Substitutions in a nanobody designed against ribosomal protein uL23

The target is large ribosomal subunit protein uL23.

Target sequence: MENRDIIKRPVITERSSEQMAQDKYTFDVDTRANKTQIKIAIEDIFNVKVDKVNVMNYKAKKKRVGRYNGYTNKRRKAIVTLKEGSIDFFN

Starting nanobody, numbered sequentially along the chain: EVQLVESGGGLVQPGGSLRLSCAASGFPIRYYYMSWVRQAPGKGLEWIGEIFNAGLIYYNPSLKSLVTISRDNSKNTLYLQMNSLRAEDTATYYCTAEPMIESEDGVNPIYWGQGTTVTVSS

The two are predicted to dock like this:
Amino acid sequence: MENRDIIKRPVITERSSEQMAQDKYTFDVDTRANKTQIKIAIEDIFNVKVDKVNVMNYKAKKKRVGRYNGYTNKRRKAIVTLKEGSIDFFN
Amino acid sequence: EVQLVESGGGLVQPGGSLRLSCAASGFPIRYYYMSWVRQAPGKGLEWIGEIFNAGLIYYNPSLKSLVTISRDNSKNTLYLQMNSLRAEDTATYYCTAEPMIESEDGVNPIYWGQGTTVTVSS
Repeated sequence: MENRDIIKRPVITERSSEQMAQDKYTFDVDTRANKTQIKIAIEDIFNVKVDKVNVMNYKAKKKRVGRYNGYTNKRRKAIVTLKEGSIDFFN
Repeated sequence: EVQLVESGGGLVQPGGSLRLSCAASGFPIRYYYMSWVRQAPGKGLEWIGEIFNAGLIYYNPSLKSLVTISRDNSKNTLYLQMNSLRAEDTATYYCTAEPMIESEDGVNPIYWGQGTTVTVSS
């Protein structure tokens, strides 16, 4: 599984945007990914150093999301705390 | 007002190459998930891929070897490079844009261009 297969889209909300000031960045990730895989992928993709990774799983919901209409799939999110570097999703 | 205008379509021979452009106006594309989608005659929509920053480009696995998505933020333009074109790549190609910042009260809108037609035929 390639690093880009592990890290999907950033999750950008009011809450996650506030967390960026604390070097915390939230991502949708592959449902099979573990914390170590997520850490390696983030460090490689963004050229940063990760302090810790927290993961959460979510059930499918009825919702219009992204480029797909209908239900959300099962989702796994990761909050990645950096010890070096920063990530700019809008560059 | 948000607009997406695709261009670069036309008739091309099998094995040929074509680069499509999608000019965006009314918003800076750097803040959007920019995607390409195509629809062959009589068929459903097929997602080609998306780009939202230099490090994250995702492709439909069945098309990954045939296409390259890129963008130029200074020209506010999205590109689709297609190589080794086949008759089955005949389709209308659409550019889409979805805001990266999620709305708390609803689903983000998805903006679509009018499409540009690619015909692959000898």

None of these binders has been made or assayed, and every structure and binding effect described is a prediction.

1. The first design combines Y31L in the binder's CDR1 loop with F52Y in CDR2. In the starting nanobody, Tyr31 rests on target Phe90, and Phe52 lies against target Arg9 and Pro10. Predicted binding is reduced, so the starting sequence stays. The variant cannot be placed reliably on the target, and the loss cannot be assigned to either substitution.

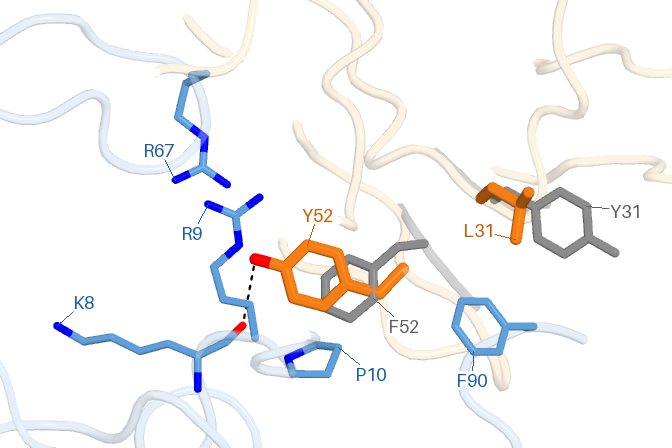
Y31L and F52Y near target Arg9, Pro10 and Phe90, with old side chains gray, new ones orange and target residues blue. Only one of the repeated predictions is pictured each time, with dashes for its possible hydrogen bonds; the text follows the consensus of the predictions, so the two can differ.

2. F52W alone replaces the same phenylalanine over target Arg9 and Pro10. This design is predicted to bind far better and becomes the best so far. Trp52 keeps those contacts, reaches target Phe89 and hydrogen-bonds to the backbone of target Lys8. Binder Arg30 and Asn53 gain bonds to the target backbone at Phe90 and Asp88, respectively, and binder Ala54 meets target Asn91. The indole probably helps by combining a broader face with an NH donor, seating its neighbors as well.

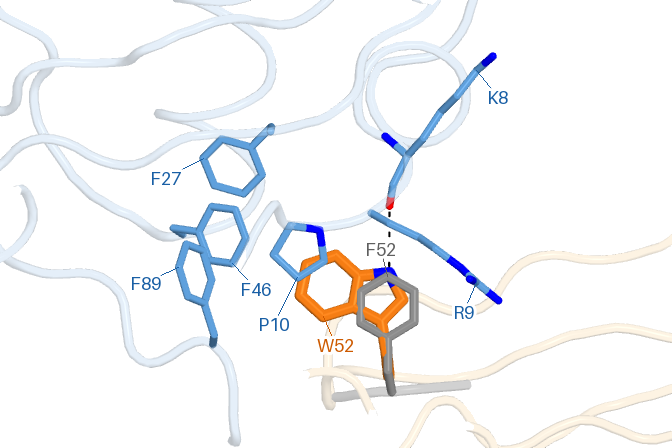
F52W among target Lys8, Arg9, Pro10 and Phe89.

3. N53H changes the CDR2 asparagine that now bonds to the backbone of target Asp88. The result is a large predicted loss, and Asn53 is retained. No dependable model of the complex emerges, so it is only a guess that the bulkier ring cannot fit where the amide does.

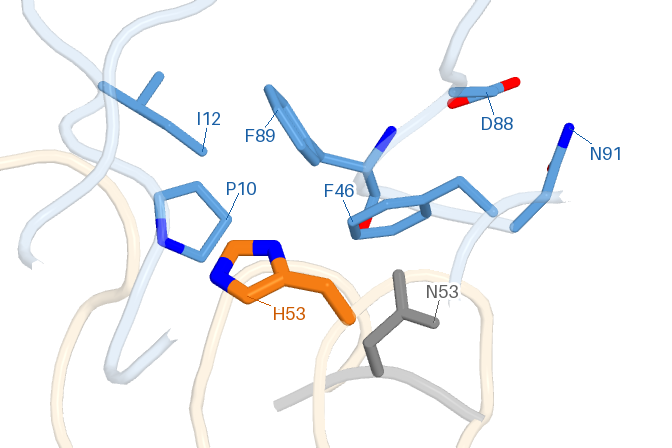
N53H near target Phe46, Asp88, Phe89 and Asn91.

4. E98D shortens the CDR3 glutamate that forms a salt bridge with target Arg9. The design is expected to be a much weaker binder and is set aside. Its position on the target is uncertain. Because aspartate keeps the charge, the likely issue is reach: a carboxylate on a shorter stalk may meet the arginine poorly.

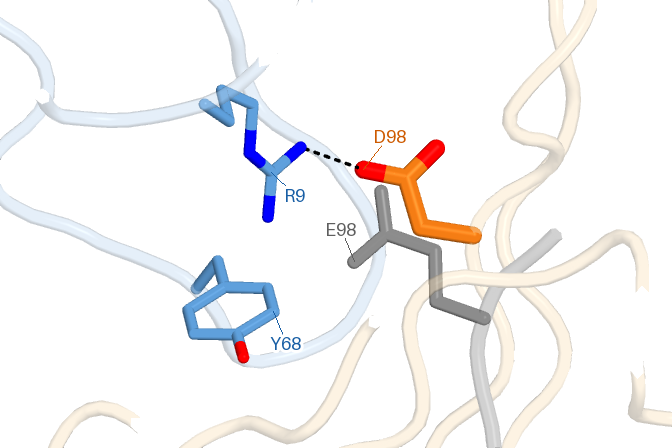
E98D with target Arg9 and Tyr68.

5. Y58G in CDR2 accompanies M100W in CDR3. Tyr58 lies along target Ile7 and Lys8 and bonds to their backbone, while Met100 nestles among target Ile12, Phe89 and Phe90. Predicted binding is greatly reduced, and neither substitution is kept. The modelling settles on no clear arrangement. Removing the tyrosine side chain, crowding the flexible methionine's site with a rigid ring, or both could be responsible.

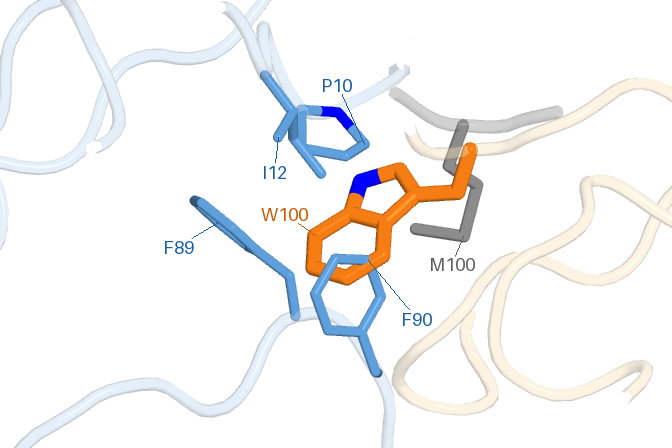
M100W laid onto the earlier design's pose, beside target Ile12, Phe89 and Phe90.

6. R30Y and L56F introduce aromatic rings into CDR1 and CDR2. Arg30 bonds to the backbone of target Phe90, and Leu56 touches target Arg4, Ile45 and Phe46. The pair is predicted to bind far worse than the best design so far and is dropped. With no trustworthy placement and both changes made together, the cause remains open.

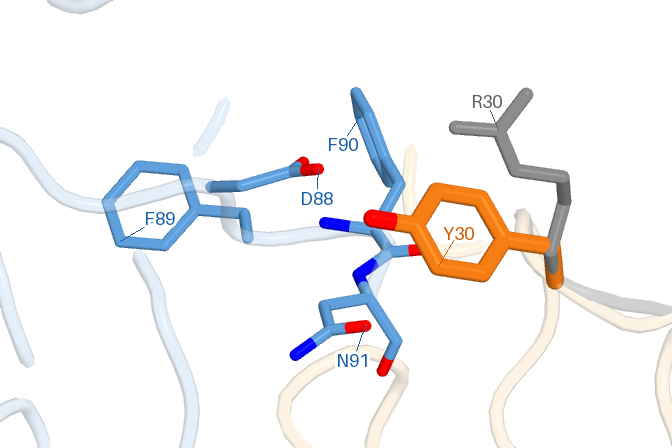
R30Y superimposed on the earlier design's pose, near target Phe90 and Asn91.

7. W52I puts a branched aliphatic side chain in place of the tryptophan that bonds to target Lys8 and covers target Arg9, Pro10 and Phe89. A large predicted loss follows, so Trp52 stays. The new contacts cannot be read with confidence, but isoleucine has neither a flat face nor a side-chain donor, which plausibly explains the result.

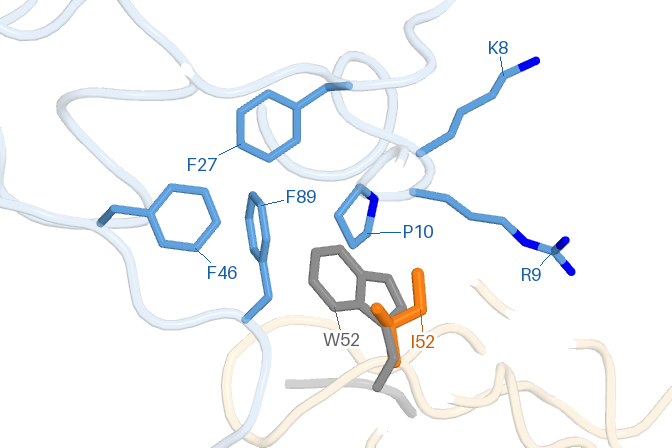
W52I among target Lys8, Arg9, Pro10 and Phe89.

8. Y31N exchanges the CDR1 ring resting on target Phe90 for a small amide. Predicted binding is sharply reduced, and Tyr31 remains. Asn31 still touches that phenylalanine, while the backbone of binder Gly55 loses a hydrogen bond to target Arg4. Mere contact seems insufficient here, as an amide is probably a poorer partner for a phenyl ring than another aromatic ring is.

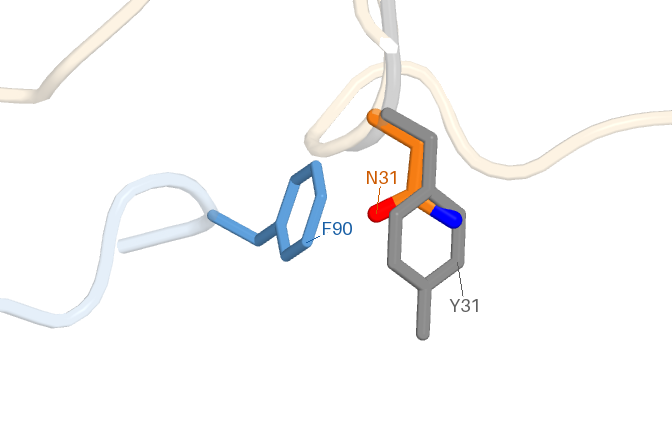
Y31N beside target Phe90.

9. Y33F removes the hydroxyl from a CDR1 tyrosine that lies against target Arg9 and Pro10 and bonds to the proline's backbone. The design is expected to be a stronger binder, and Y33F is carried forward with F52W. Phe33 preserves the packing without the hydrogen bond. The contacts alone do not explain the gain, though the bond may not repay the cost of stripping water from the hydroxyl.

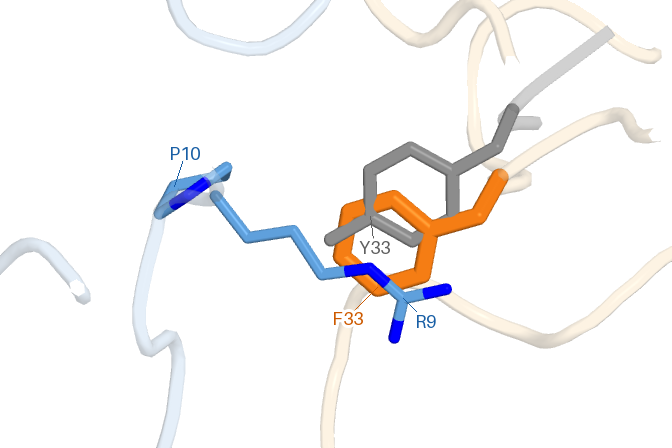
Y33F against target Arg9 and Pro10.

10. G55A and Y58H both fall in CDR2. Gly55 has no persistent contact, whereas Tyr58 lies along target Ile7 and Lys8 and bonds to their backbone. Predicted binding is improved, making this the best design so far. Ala55 meets target Ile45 and Phe46, and His58 bonds to the backbone of target Arg4 and Ile7 while still touching Lys8. Binder Leu56 trades target Phe46 for contact with Arg4 and Ile7. The added methyl may fill a hydrophobic gap, but its effect cannot be separated from that of the histidine.

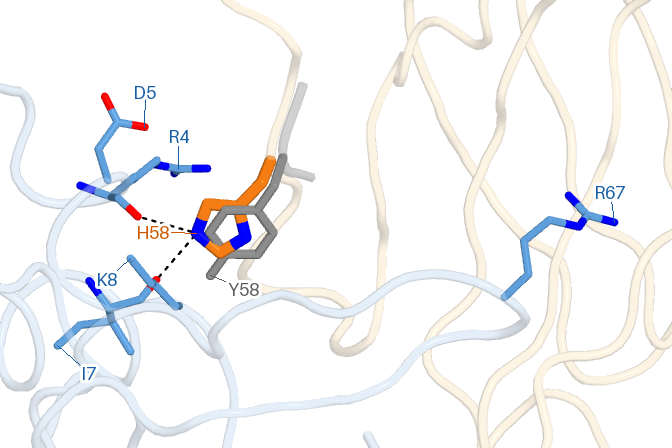
Y58H alongside target Arg4, Ile7 and Lys8.

11. N53L replaces the asparagine, here bonded to the backbone of target Asp88 and Phe89, with a nonpolar residue of similar size. The design is predicted to bind worse and is not kept. Leu53 leans on target Phe46 and Asn91, but binder Ala54 loses its backbone bond to target Asn91, and binder Ala55 leaves target Phe46. Nonpolar contact apparently does not compensate for the amide's hydrogen bonds.

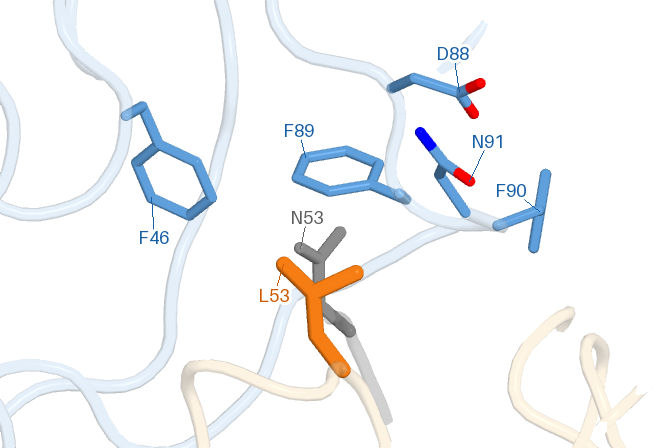
N53L near target Phe46, Asp88, Phe89 and Asn91.

12. W52L is paired with A55E. Trp52 spans target Lys8, Arg9, Pro10 and Phe89, and Ala55 sits against target Ile45 and Phe46. The predicted loss is large, and both substitutions are discarded. Leu52 retains only target Arg9 and Pro10, while Glu55 touches target Phe46 and bonds through its backbone to target Arg4. Binder His58 gains a bond to target Lys8, but binder Asn53 and Met100 lose target Phe89, and Ala54 loses its bond to target Asn91. Both the smaller side chain and a charge beside a hydrophobic patch could contribute.

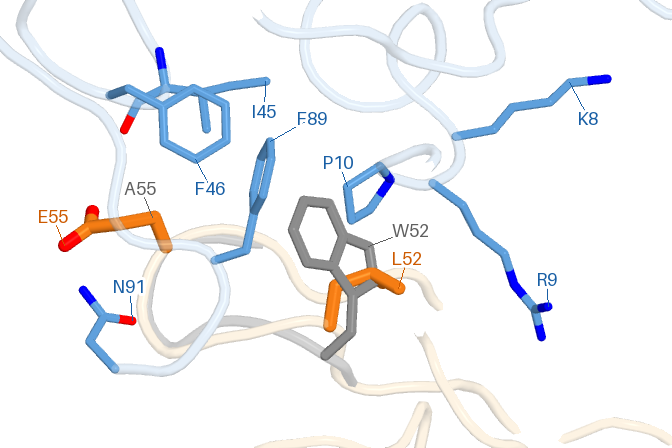
W52L and A55E with target Arg9, Pro10, Ile45, Phe46 and Phe89.

13. R30L removes the CDR1 arginine that bonds to the backbone of target Phe90. Predicted binding is essentially unchanged, and the best design so far keeps Arg30. Leu30 lies against target Phe90 and Asn91, binder Trp47 and Trp112 pick up target Tyr68, and binder Leu56 loses target Ile45. The added packing may roughly balance what is given up.

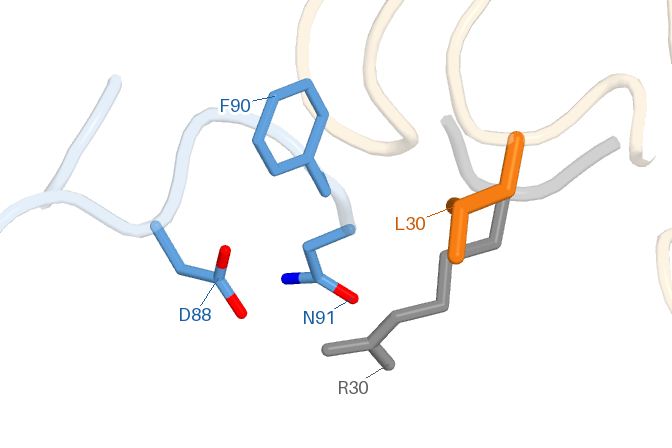
R30L beside target Asp88, Phe90 and Asn91.

14. N53S places a shorter polar side chain where asparagine bonds to the backbone of target Asp88 and Phe89. A weaker binder is expected, so Asn53 stays. Ser53 only grazes target Phe46 and Asn91, and binder Arg30 loses its bond to target Phe90. Serine can form hydrogen bonds but probably cannot reach the same backbone groups.

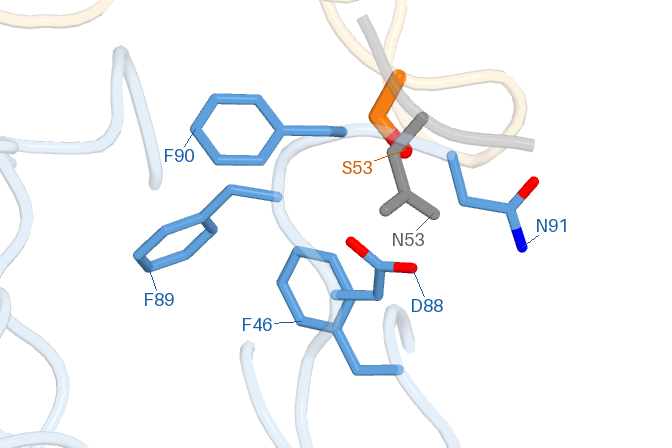
N53S near target Phe46, Asp88, Phe89 and Asn91.

15. N53I swaps that same link to target Asp88 and Phe89 for a branched hydrocarbon. Predicted binding is reduced, and the substitution is dropped. Ile53 and binder Trp52 contact target Phe46, and binder Leu45 meets target Tyr68. However, binder Ala54, Ala55 and Leu56 lose their respective interactions with target Asn91, Phe46 and Ile45. This suggests that the asparagine also helps position the rest of its loop.

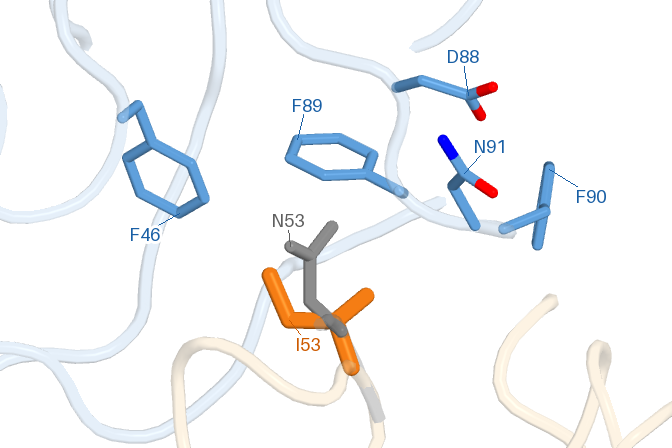
N53I with target Phe46, Asp88, Phe89 and Asn91.

16. W52V puts a small side chain at the position spanning target Lys8, Arg9, Pro10 and Phe89. The outcome is a predicted loss, and Trp52 is retained. Val52 reaches only the proline. Although binder His58 gains a bond to target Lys8, binder Arg30, Asn53 and Ala54 lose theirs to target Phe90, Phe89 and Asn91, respectively. The indole thus appears to support the hold on the target's C-terminal end.

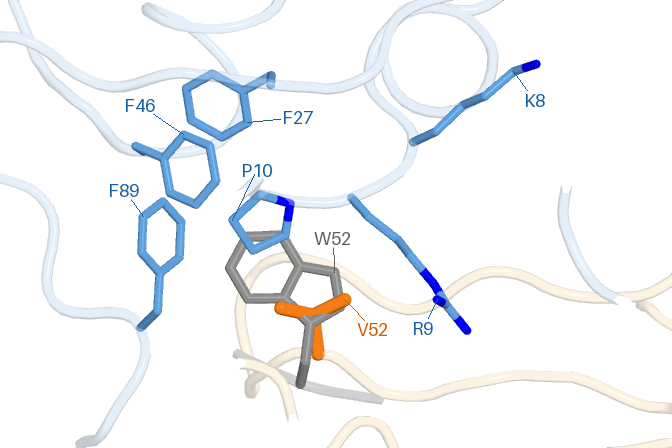
W52V among target Lys8, Arg9, Pro10 and Phe89.

17. Y31N and W52I together replace the tyrosine on target Phe90 and the tryptophan bridging target Lys8, Arg9, Pro10 and Phe89. This design is predicted to bind much worse and is set aside. Asn31 still touches target Phe90, and Ile52 meets only target Pro10. Binder Asn53 and Ala54 lose their bonds to target Phe89 and Asn91, and binder Leu56 shifts from target Arg4 to Phe46. Each substitution is unfavorable alone in an earlier background, so both probably contribute.

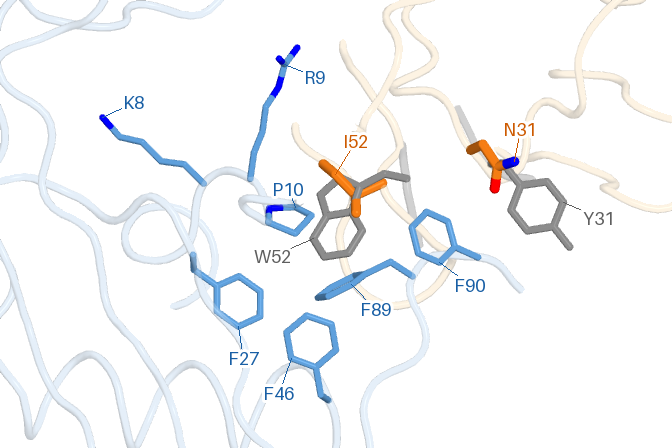
Y31N and W52I near target Pro10, Phe89 and Phe90.

18. I101V trims a carbon from the CDR3 isoleucine that touches target Ile12 and Phe90. Predicted binding is about the same, and Ile101 is kept. Val101 holds target Ile12 but no longer reaches Phe90, while binder Leu45 gains contact with target Tyr68. The lost contact may matter little because binder Tyr31 and Met100 also cover that phenylalanine.

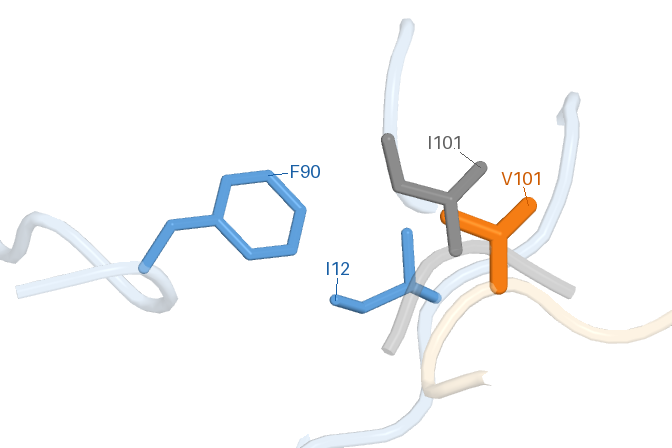
I101V beside target Ile12 and Phe90.

The best design overall is design 10, which carries Y33F, F52W, G55A and Y58H. Its interface is modelled with confidence, and it is predicted to bind far better than the starting nanobody.

Final sequence: EVQLVESGGGLVQPGGSLRLSCAASGFPIRYYFMSWVRQAPGKGLEWIGEIWNAALIHYNPSLKSLVTISRDNSKNTLYLQMNSLRAEDTATYYCTAEPMIESEDGVNPIYWGQGTTVTVSS

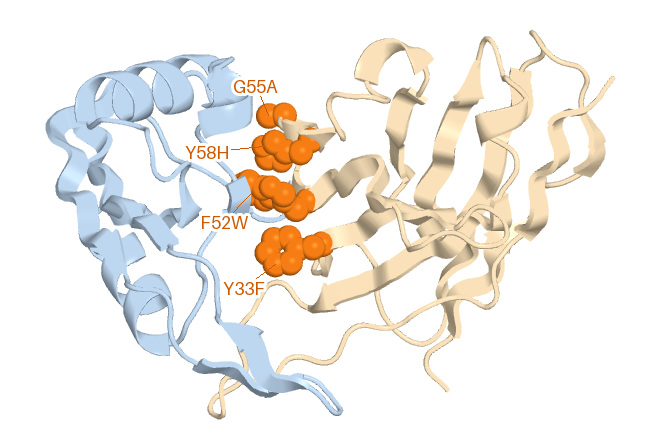
The whole final complex, with the target pale blue, the binder pale orange and side chains that differ from the start as orange spheres.

The predictions favor a binder that bridges the target's Arg4 to Thr13 stretch and its C-terminal Asp88 to Asn91, covering nonpolar side chains while bonding to exposed backbone. At binder position 52 they favor tryptophan, which reaches both segments. At position 53 they favor asparagine over histidine, serine, leucine and isoleucine. Binder Tyr31 suits target Phe90, and phenylalanine is preferred to tyrosine at position 33. Target Arg9 pairs with binder Glu50 and Glu98, and glutamate's length appears to matter at 98.

Around this core, binder Ala55 and His58 are favored as a pair. Binder Leu56 and Met100 supply hydrophobic contact, and Glu102 pairs its backbone with that of target Ile12, although none of these three is varied alone. Leucine at 30 and valine at 101 are tolerated. The predictions argue most clearly against aliphatic residues at 52, replacing the amide at 53, trading the ring at 31 for asparagine and shortening the acid at 98.